The target is a bacterial peptidase A2 domain-containing protein. The site of interest combines an exposed, lysine-rich beta strand with a neighbouring helix and nearby loops.

Target sequence: MKISVPFKKLGPDDIQRPWLPVTIINPHAGKKIKILGLIDTGADECALPSYYASILGHSLKSGFKKVINTGNGRTIAYSHTVKIIVGNFVIQKTLIDFMPKLSVPLLGMKSFLANFVLTIDYRRQILTLRK

The starting design is a 65-residue minibinder: SLVLKLLKYVVIKWITPAGNYIEVSVELKPDEDFDDLAKEILGDLSENRILSVELREEEELVEED

Co-folded model of the target and the binder:
Amino acid sequence: MKISVPFKKLGPDDIQRPWLPVTIINPHAGKKIKILGLIDTGADECALPSYYASILGHSLKSGFKKVINTGNGRTIAYSHTVKIIVGNFVIQKTLIDFMPKLSVPLLGMKSFLANFVLTIDYRRQILTLRK
Amino acid sequence: SLVLKLLKYVVIKWITPAGNYIEVSVELKPDEDFDDLAKEILGDLSENRILSVELREEEELVEED
């Protein structure tokens, strides 16, 4: 299994970054979204801005509440079960964090990146996931 | 088994208060109404600057049970 995508620039004043197309599914409600997640090896978990919870049919605050230490101090997250699809690879029934103070989706280590050999070629501006 | 299907998506693009450009595609099930689903999603994005809301169709391989 191998997926290669070029870096993307999402706004006119932004830089090229390793954004990855992923599908997120609420396995209970069957709601499905497609998003661009930023590859973030510094994140322990995958995290989405909290408004994605209702879009996926989760009640945000019914998730498992936890406190996360960030560079800016402590913040709150609510964990919910999702299915993640990248290319034809499926991650069944994993917990990700929904965070009120997060502005962009992050693809972190524990539930996502740890499944792959990750290559970030900054010179060629290509990100690759290999299983 | 995998089956090729034509799926519909509500595609919404917006700018966050922090200035981030975001795009999401939300699957529109056959029994769902485009306007109703779009309105529901936009209600969750009240602090964001909406750029576009579109219906998009895509062919996909999906698992059939």

The binder's second strand pairs with the target's strand, through backbone hydrogen bonds from binder Ser25 and Glu27 to target Lys34 and Lys32. The binder's helix meets target Tyr51, Ser54 and Ile55. All structures and outcomes here are computed predictions, with no experimental test behind them. Each candidate is made from the running best, initially the starting design.

Candidate 1 combines Trp14Phe and Glu58Pro. Trp14, on the binder's first strand, rests against target Tyr51, while Glu58, on its third, forms a salt bridge with target Lys34. Modelling suggests that the binder loses a great deal of affinity. Phe14 still meets Tyr51, but Pro58 makes no lasting contact, and polar links to target Gly30, Lys31 and Lys32 disappear. Proline may distort the strand, though this pair alone cannot assign blame.

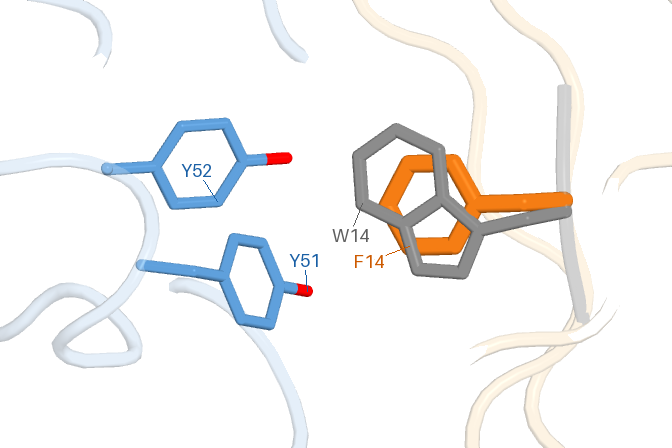
Trp14Phe beside target Tyr51 and Tyr52, with the old side chain in gray, the new one in orange and target residues in blue. Throughout, dashed lines are the polar contacts of just the one model drawn; the discussion ignores those that don't recur across predictions.

Candidate 2 is Tyr9Lys, replacing a first-strand ring that lies against target Lys32 and Lys34. The predicted interaction is far weaker than that of the running best. No reliable binding pose emerges, but placing a positive charge beside two lysines plausibly causes repulsion.

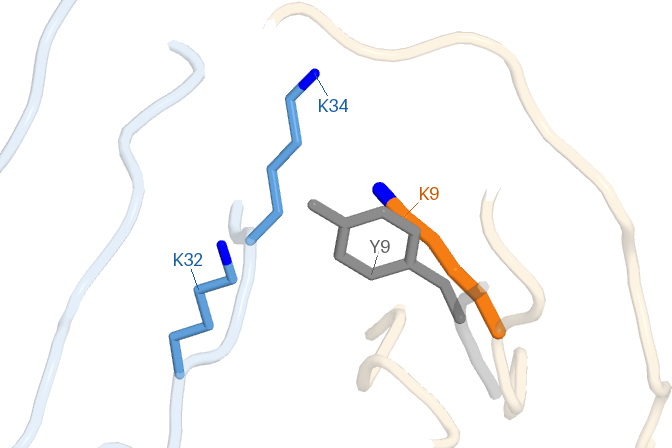
Tyr9Lys with target Lys32 and Lys34.

Candidate 3 carries Ser25Thr and Glu58Arg. Both original residues engage target Lys34, the serine by backbone pairing and packing, the glutamate by charge. This binder should bind much less avidly than the running best. Its placement is uncertain. Arginine could repel Lys34, or threonine's extra methyl could crowd it.

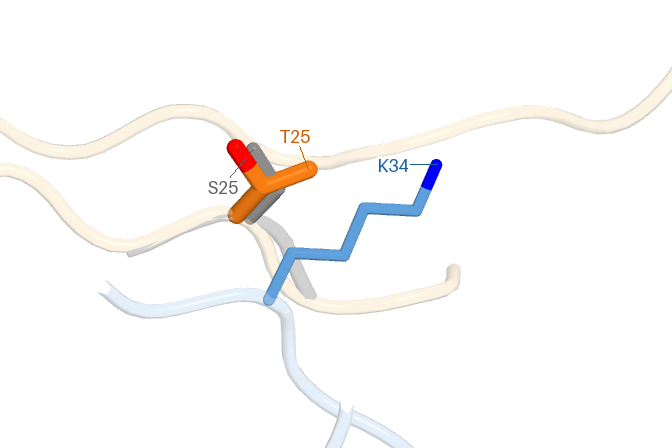
Ser25Thr with target Lys34.

Candidate 4 pairs Val24Tyr with Glu60Ala. Val24, on the second strand, nestles among target Ile33, Ile35 and Tyr52, and Glu60, on the third, bridges to target Lys32 and Lys34. The computed verdict is a large loss. The binder adopts a different pose, with Tyr24 against target Lys31, Ile33 and Ile55 and Ala60 making no stable contact. The ring may be too big for valine's niche, and the missing salt bridges may add to the cost.

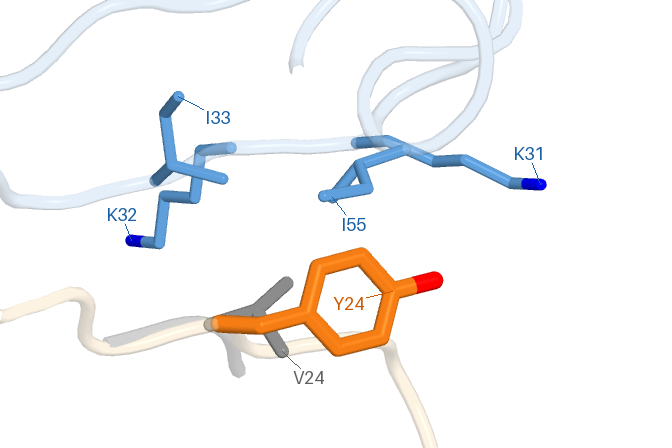
Val24Tyr near target Lys31, Lys32, Ile33 and Ile55, with the old binder laid onto the new pose.

Candidate 5 is Trp14Phe alone, at the contact with target Tyr51. With it in the sequence, affinity is predicted to be higher, and this becomes the running best. Phe14 keeps the Tyr51 contact, binder Asp44 and Leu45 now reach target Ile55, and binder Tyr9 hydrogen bonds to target Lys32. The smaller ring may let the helix settle closer. The result also points to Glu58Pro as the problem in candidate 1.

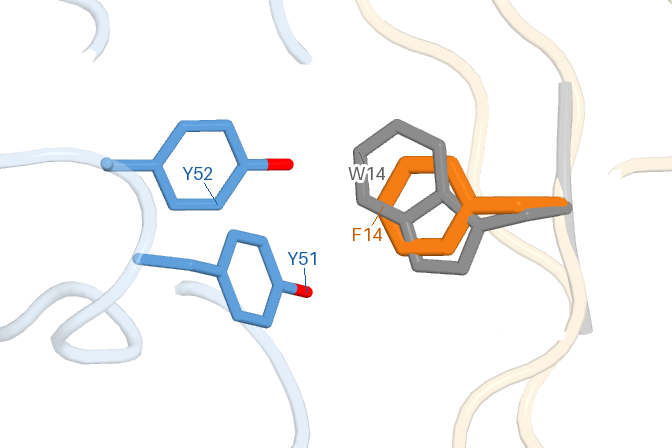
Trp14Phe with target Tyr51 and Tyr52.

Candidate 6, Lys29Glu, reverses the charge of a loop residue that hydrogen bonds to the backbone of target Gly30. In the model, it seems to diminish affinity. Glu29 only grazes Gly30, and binder Tyr9 loses its hydrogen bond. A likely factor is that a carboxylate cannot donate a hydrogen bond to a backbone carbonyl as lysine can.

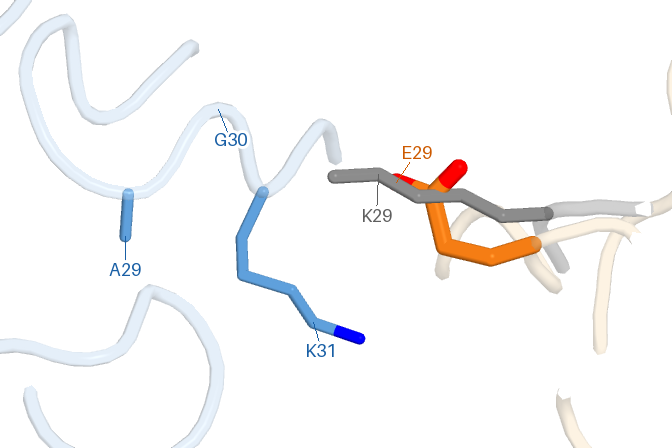
Lys29Glu with target Ala29, Gly30 and Lys31.

Candidate 7 brings Asp44Ser and Glu58His. The helix residue Asp44 hydrogen bonds to target Ser54 and touches Ile55, while Glu58 pairs with target Lys34. The modelled binder retains about the same affinity, so the running best stands. Ser44 preserves both contacts, whereas His58 hardly reaches Lys34. Unless serine is compensating, that salt bridge is dispensable, which suggests that candidates 1 and 3 suffer from more than its removal.

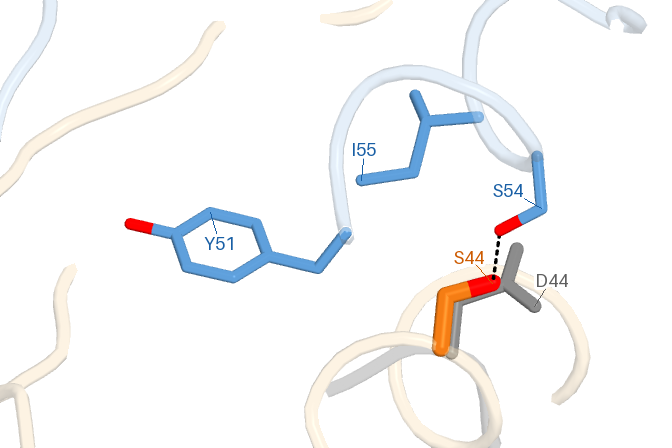
Asp44Ser with target Tyr51, Ser54 and Ile55.

Candidate 8 shortens two side chains, with Val24Ala at the cluster of target Ile33, Ile35 and Tyr52, and Ile41Val at the binder helix's contact with target Ile55. The computed interaction loses strength against the running best. Val41 still touches Ile55, but Ala24 keeps only Tyr52. Binder Tyr9 also loses its hydrogen bond, and binder Ile22 leaves target Val104. An underfilled niche at position 24 is plausible, although neither mutation is tested alone.

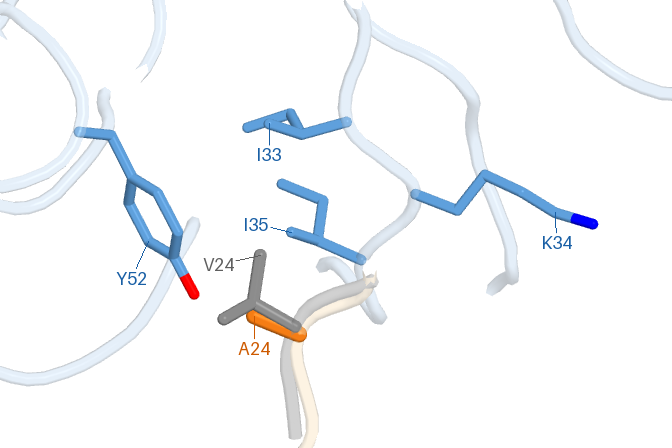
Val24Ala with target Ile33, Lys34, Ile35 and Tyr52.

Candidate 9 has Glu32Tyr in a loop and Leu37Asp in the helix. In the running best, both original residues just brush target Lys31. The variant is expected to bind less avidly. Neither replacement holds a target contact, and binder Lys29 loses its bond to target Gly30, perhaps because the loop is unsettled.

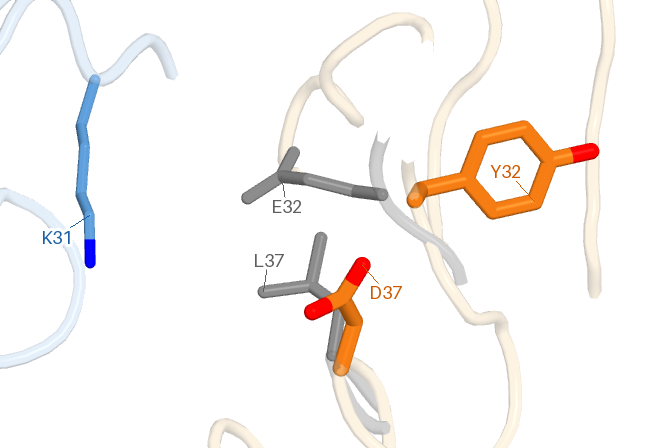
Glu32Tyr and Leu37Asp with target Lys31.

Candidate 10 joins Asn20Val, where the second strand touches target Val104, with Lys29His, at the hydrogen bond to target Gly30. The predicted verdict is a loss. Both replacements keep those contacts, but binder Ile22 slips off Val104. The contacts do not reveal which mutation is responsible.

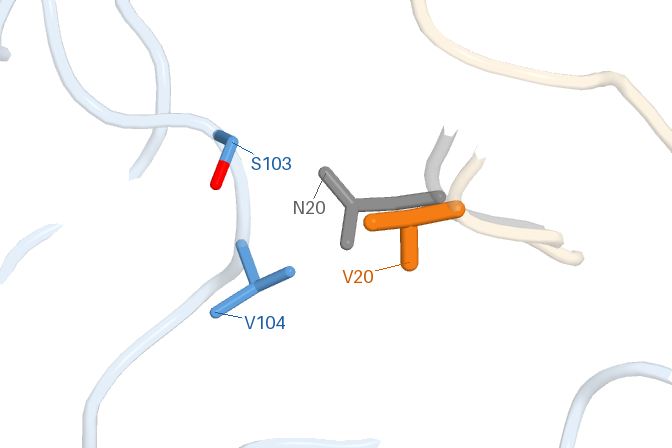
Asn20Val with target Ser103 and Val104.

Candidate 11 is Ile22Pro, at a second-strand residue that leans on target Val104. With proline in place, computed affinity is essentially unchanged, and the mutation is not carried forward. Pro22 gives up Val104 and only skims target Tyr51 and Tyr52, so isoleucine's contact apparently contributes little.

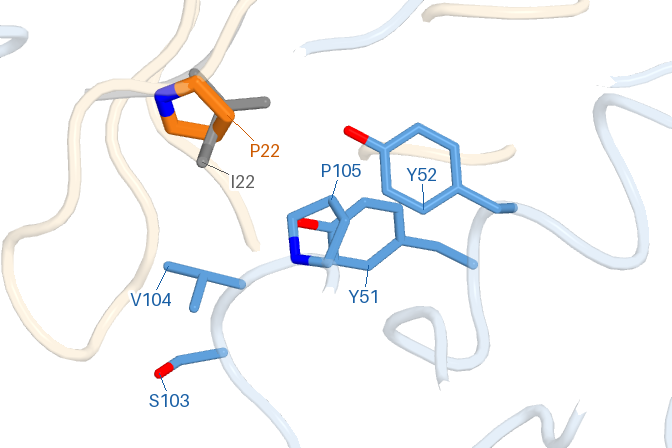
Ile22Pro with target Tyr51, Tyr52, Ser103, Val104 and Pro105.

Candidate 12 contains Glu40Tyr and Glu60Asp. Glu40, in the helix, makes glancing contact with target Lys31, and Glu60 bridges to target Lys32 and Lys34. The pair seems to leave predicted affinity intact, and the running best stays. Tyr40 lies against target Ser54 and bonds to its backbone, while Asp60 holds only Lys34. New contacts form with target Asn88 and Val90, but Tyr9's hydrogen bond and some packing against target Ile55 are lost. These changes may cancel.

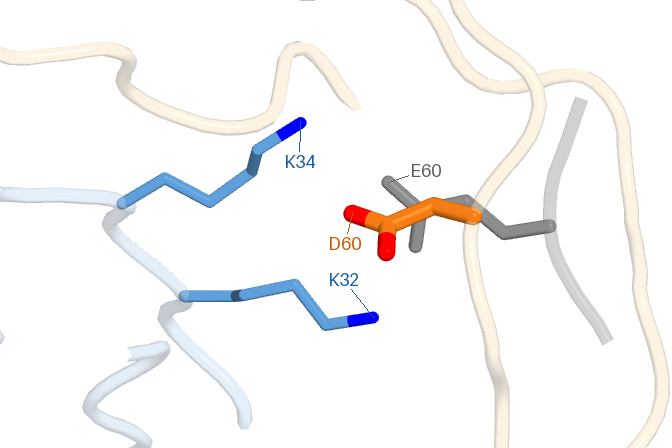
Glu60Asp with target Lys32 and Lys34.

Candidate 13 combines Glu27Arg, at the backbone pairing with target Lys32, and Glu60Tyr, at the salt bridges to target Lys32 and Lys34. Modelling suggests a steep fall in affinity. The pose shifts, with Arg27 pairing to target Gly30, Tyr60 hydrogen bonding to Lys32, and binder Phe14 moving from target Tyr51 to Ile55. Removing two acids and adding a positive charge probably makes a poor match for the lysine-rich strand.

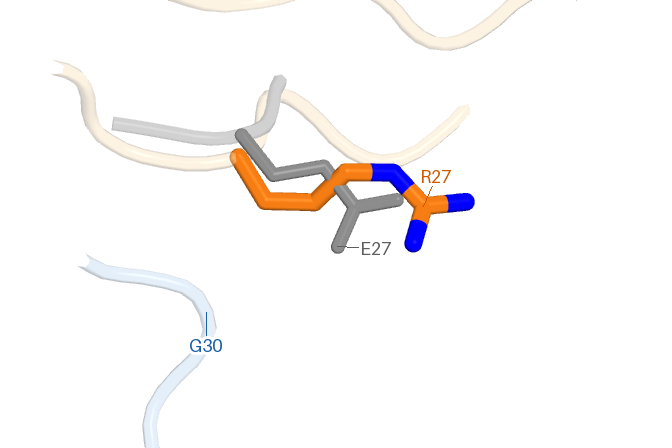
Glu27Arg near target Gly30, with the old binder laid onto the new pose.

Candidate 14 changes second-strand neighbours, with Ile22Gln and Glu23Pro. Ile22 contacts target Val104, while Glu23 scarcely meets target Lys34 and Ile35. The predicted interaction gains strength, making this the running best. Gln22 reaches target Trp19 as well as Val104, Pro23 sits against target Leu36, and binder Asn48 picks up target Tyr51, although binder Val24 lets go of target Ile33. Proline may add nonpolar contact and rigidity while glutamine broadens the interface, but the credit belongs to the pair.

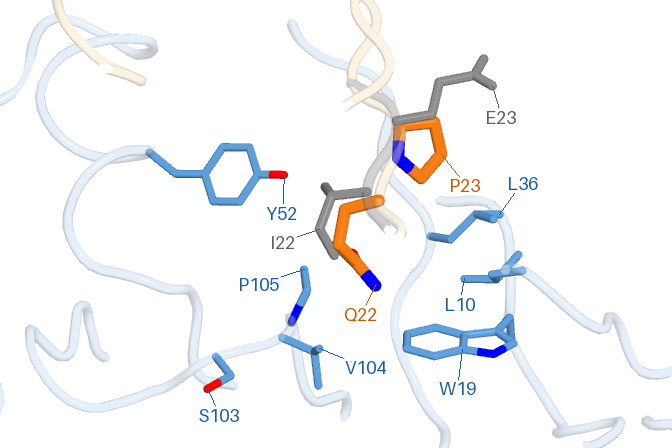
Ile22Gln and Glu23Pro among target residues including Trp19, Leu36 and Val104.

Candidate 15, Asp44Lys, reverses the charge facing target Ser54 and Ile55. The binder is expected to bind about as avidly as the running best, which is retained. Lys44 touches both residues and hydrogen bonds to the backbone of Ser54. Since aspartate, serine and lysine all find a hydrogen bond here, charge appears to matter little.

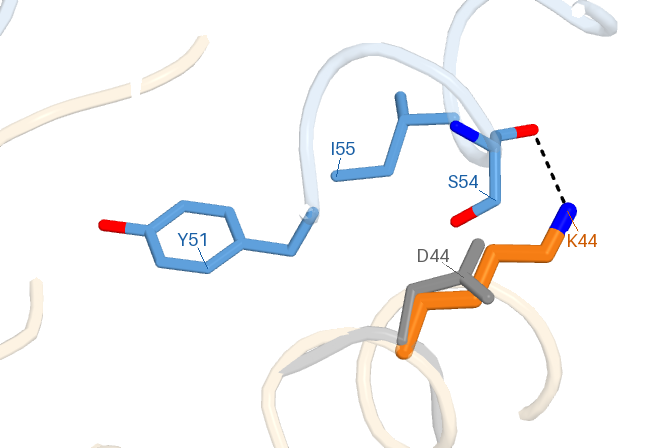
Asp44Lys with target Tyr51, Ser54 and Ile55.

Candidate 16 is Glu32Pro, at the loop residue that lightly touches target Lys31. The modelled verdict is a loss. Pro32 has no persistent contact, binder Tyr9 loses its hydrogen bond, and binder Ile41 leaves target Ile55. Yet the second strand gains contacts with target Lys32, Ile33 and Lys34, so contacts alone do not explain the result. Loop shape or the missing negative charge may matter.

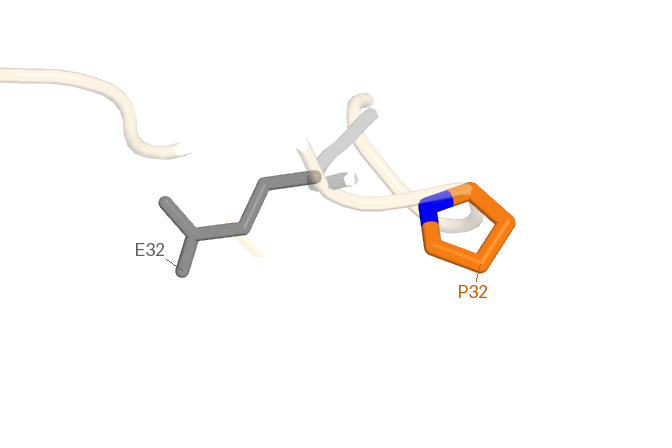
Glu32Pro, with the old binder laid onto the new pose and no target residue close enough to draw.

Candidate 17 neutralizes two acids, with Glu32Gln near target Lys31 and Glu60Gly at the bridges to target Lys32 and Lys34. With both in the sequence, affinity is predicted to be lower. Neither new residue keeps hold of the target, and Tyr9's hydrogen bond goes, though the second strand regains packing against target Ile33 and Lys34. Weaker attraction to the lysines is a reasonable explanation, and glycine may also loosen the third strand.

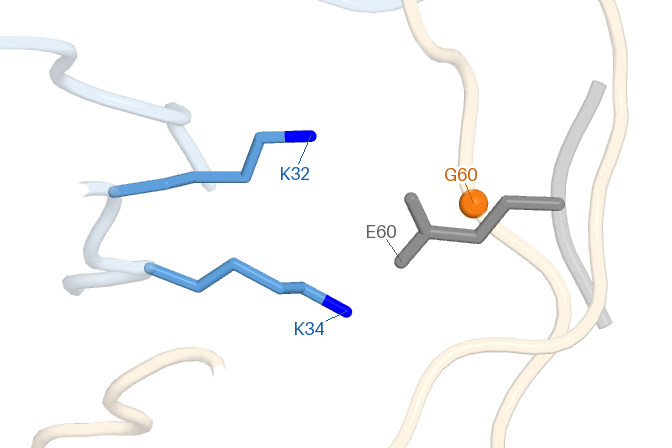
Glu60Gly with target Lys32 and Lys34.

The overall best is candidate 14, carrying Trp14Phe, Ile22Gln and Glu23Pro. It is predicted to be far better than the starting design, and its interface is modelled with confidence.

Final sequence: SLVLKLLKYVVIKFITPAGNYQPVSVELKPDEDFDDLAKEILGDLSENRILSVELREEEELVEED

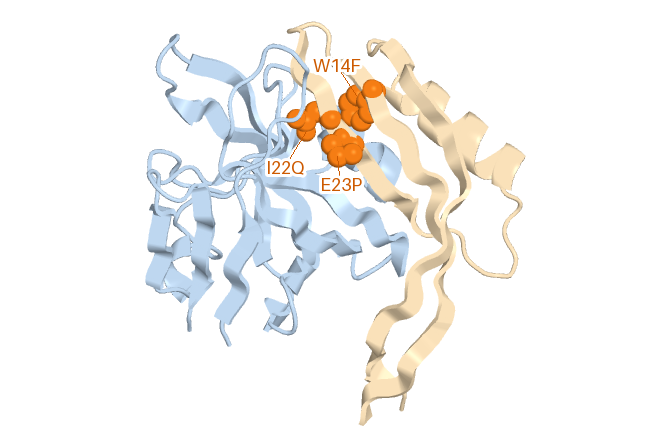
The final complex, with the target in pale blue, the binder in pale orange and side chains that differ from the start as orange spheres.

For this target, the predictions favor a strand paired through binder positions 25 and 27, with closely fitting side chains around it. On the binder, that means phenylalanine at 14 against target Tyr51, glutamine and proline together at 22 and 23 against target Trp19, Val104 and Leu36, and a medium-sized hydrophobic residue such as valine at 24. Binder Val26, Ile41 and Leu45 cover target Ile55. Near the target's lysines, the favored binder keeps Tyr9, Lys29 and acids at 27, 32 and 60, although the evidence for 27 and 60 comes only from paired mutations. Position 44 accepts varied polar side chains, and the salt bridge from 58 looks optional.

The predictions argue against adding positive charge opposite target Lys32 and Lys34, stripping several acids from that face, or making position 24 much larger or smaller. Proline depends on location: it is disfavored at 32 and 58, tolerated at 22, and part of a favored pair at 23.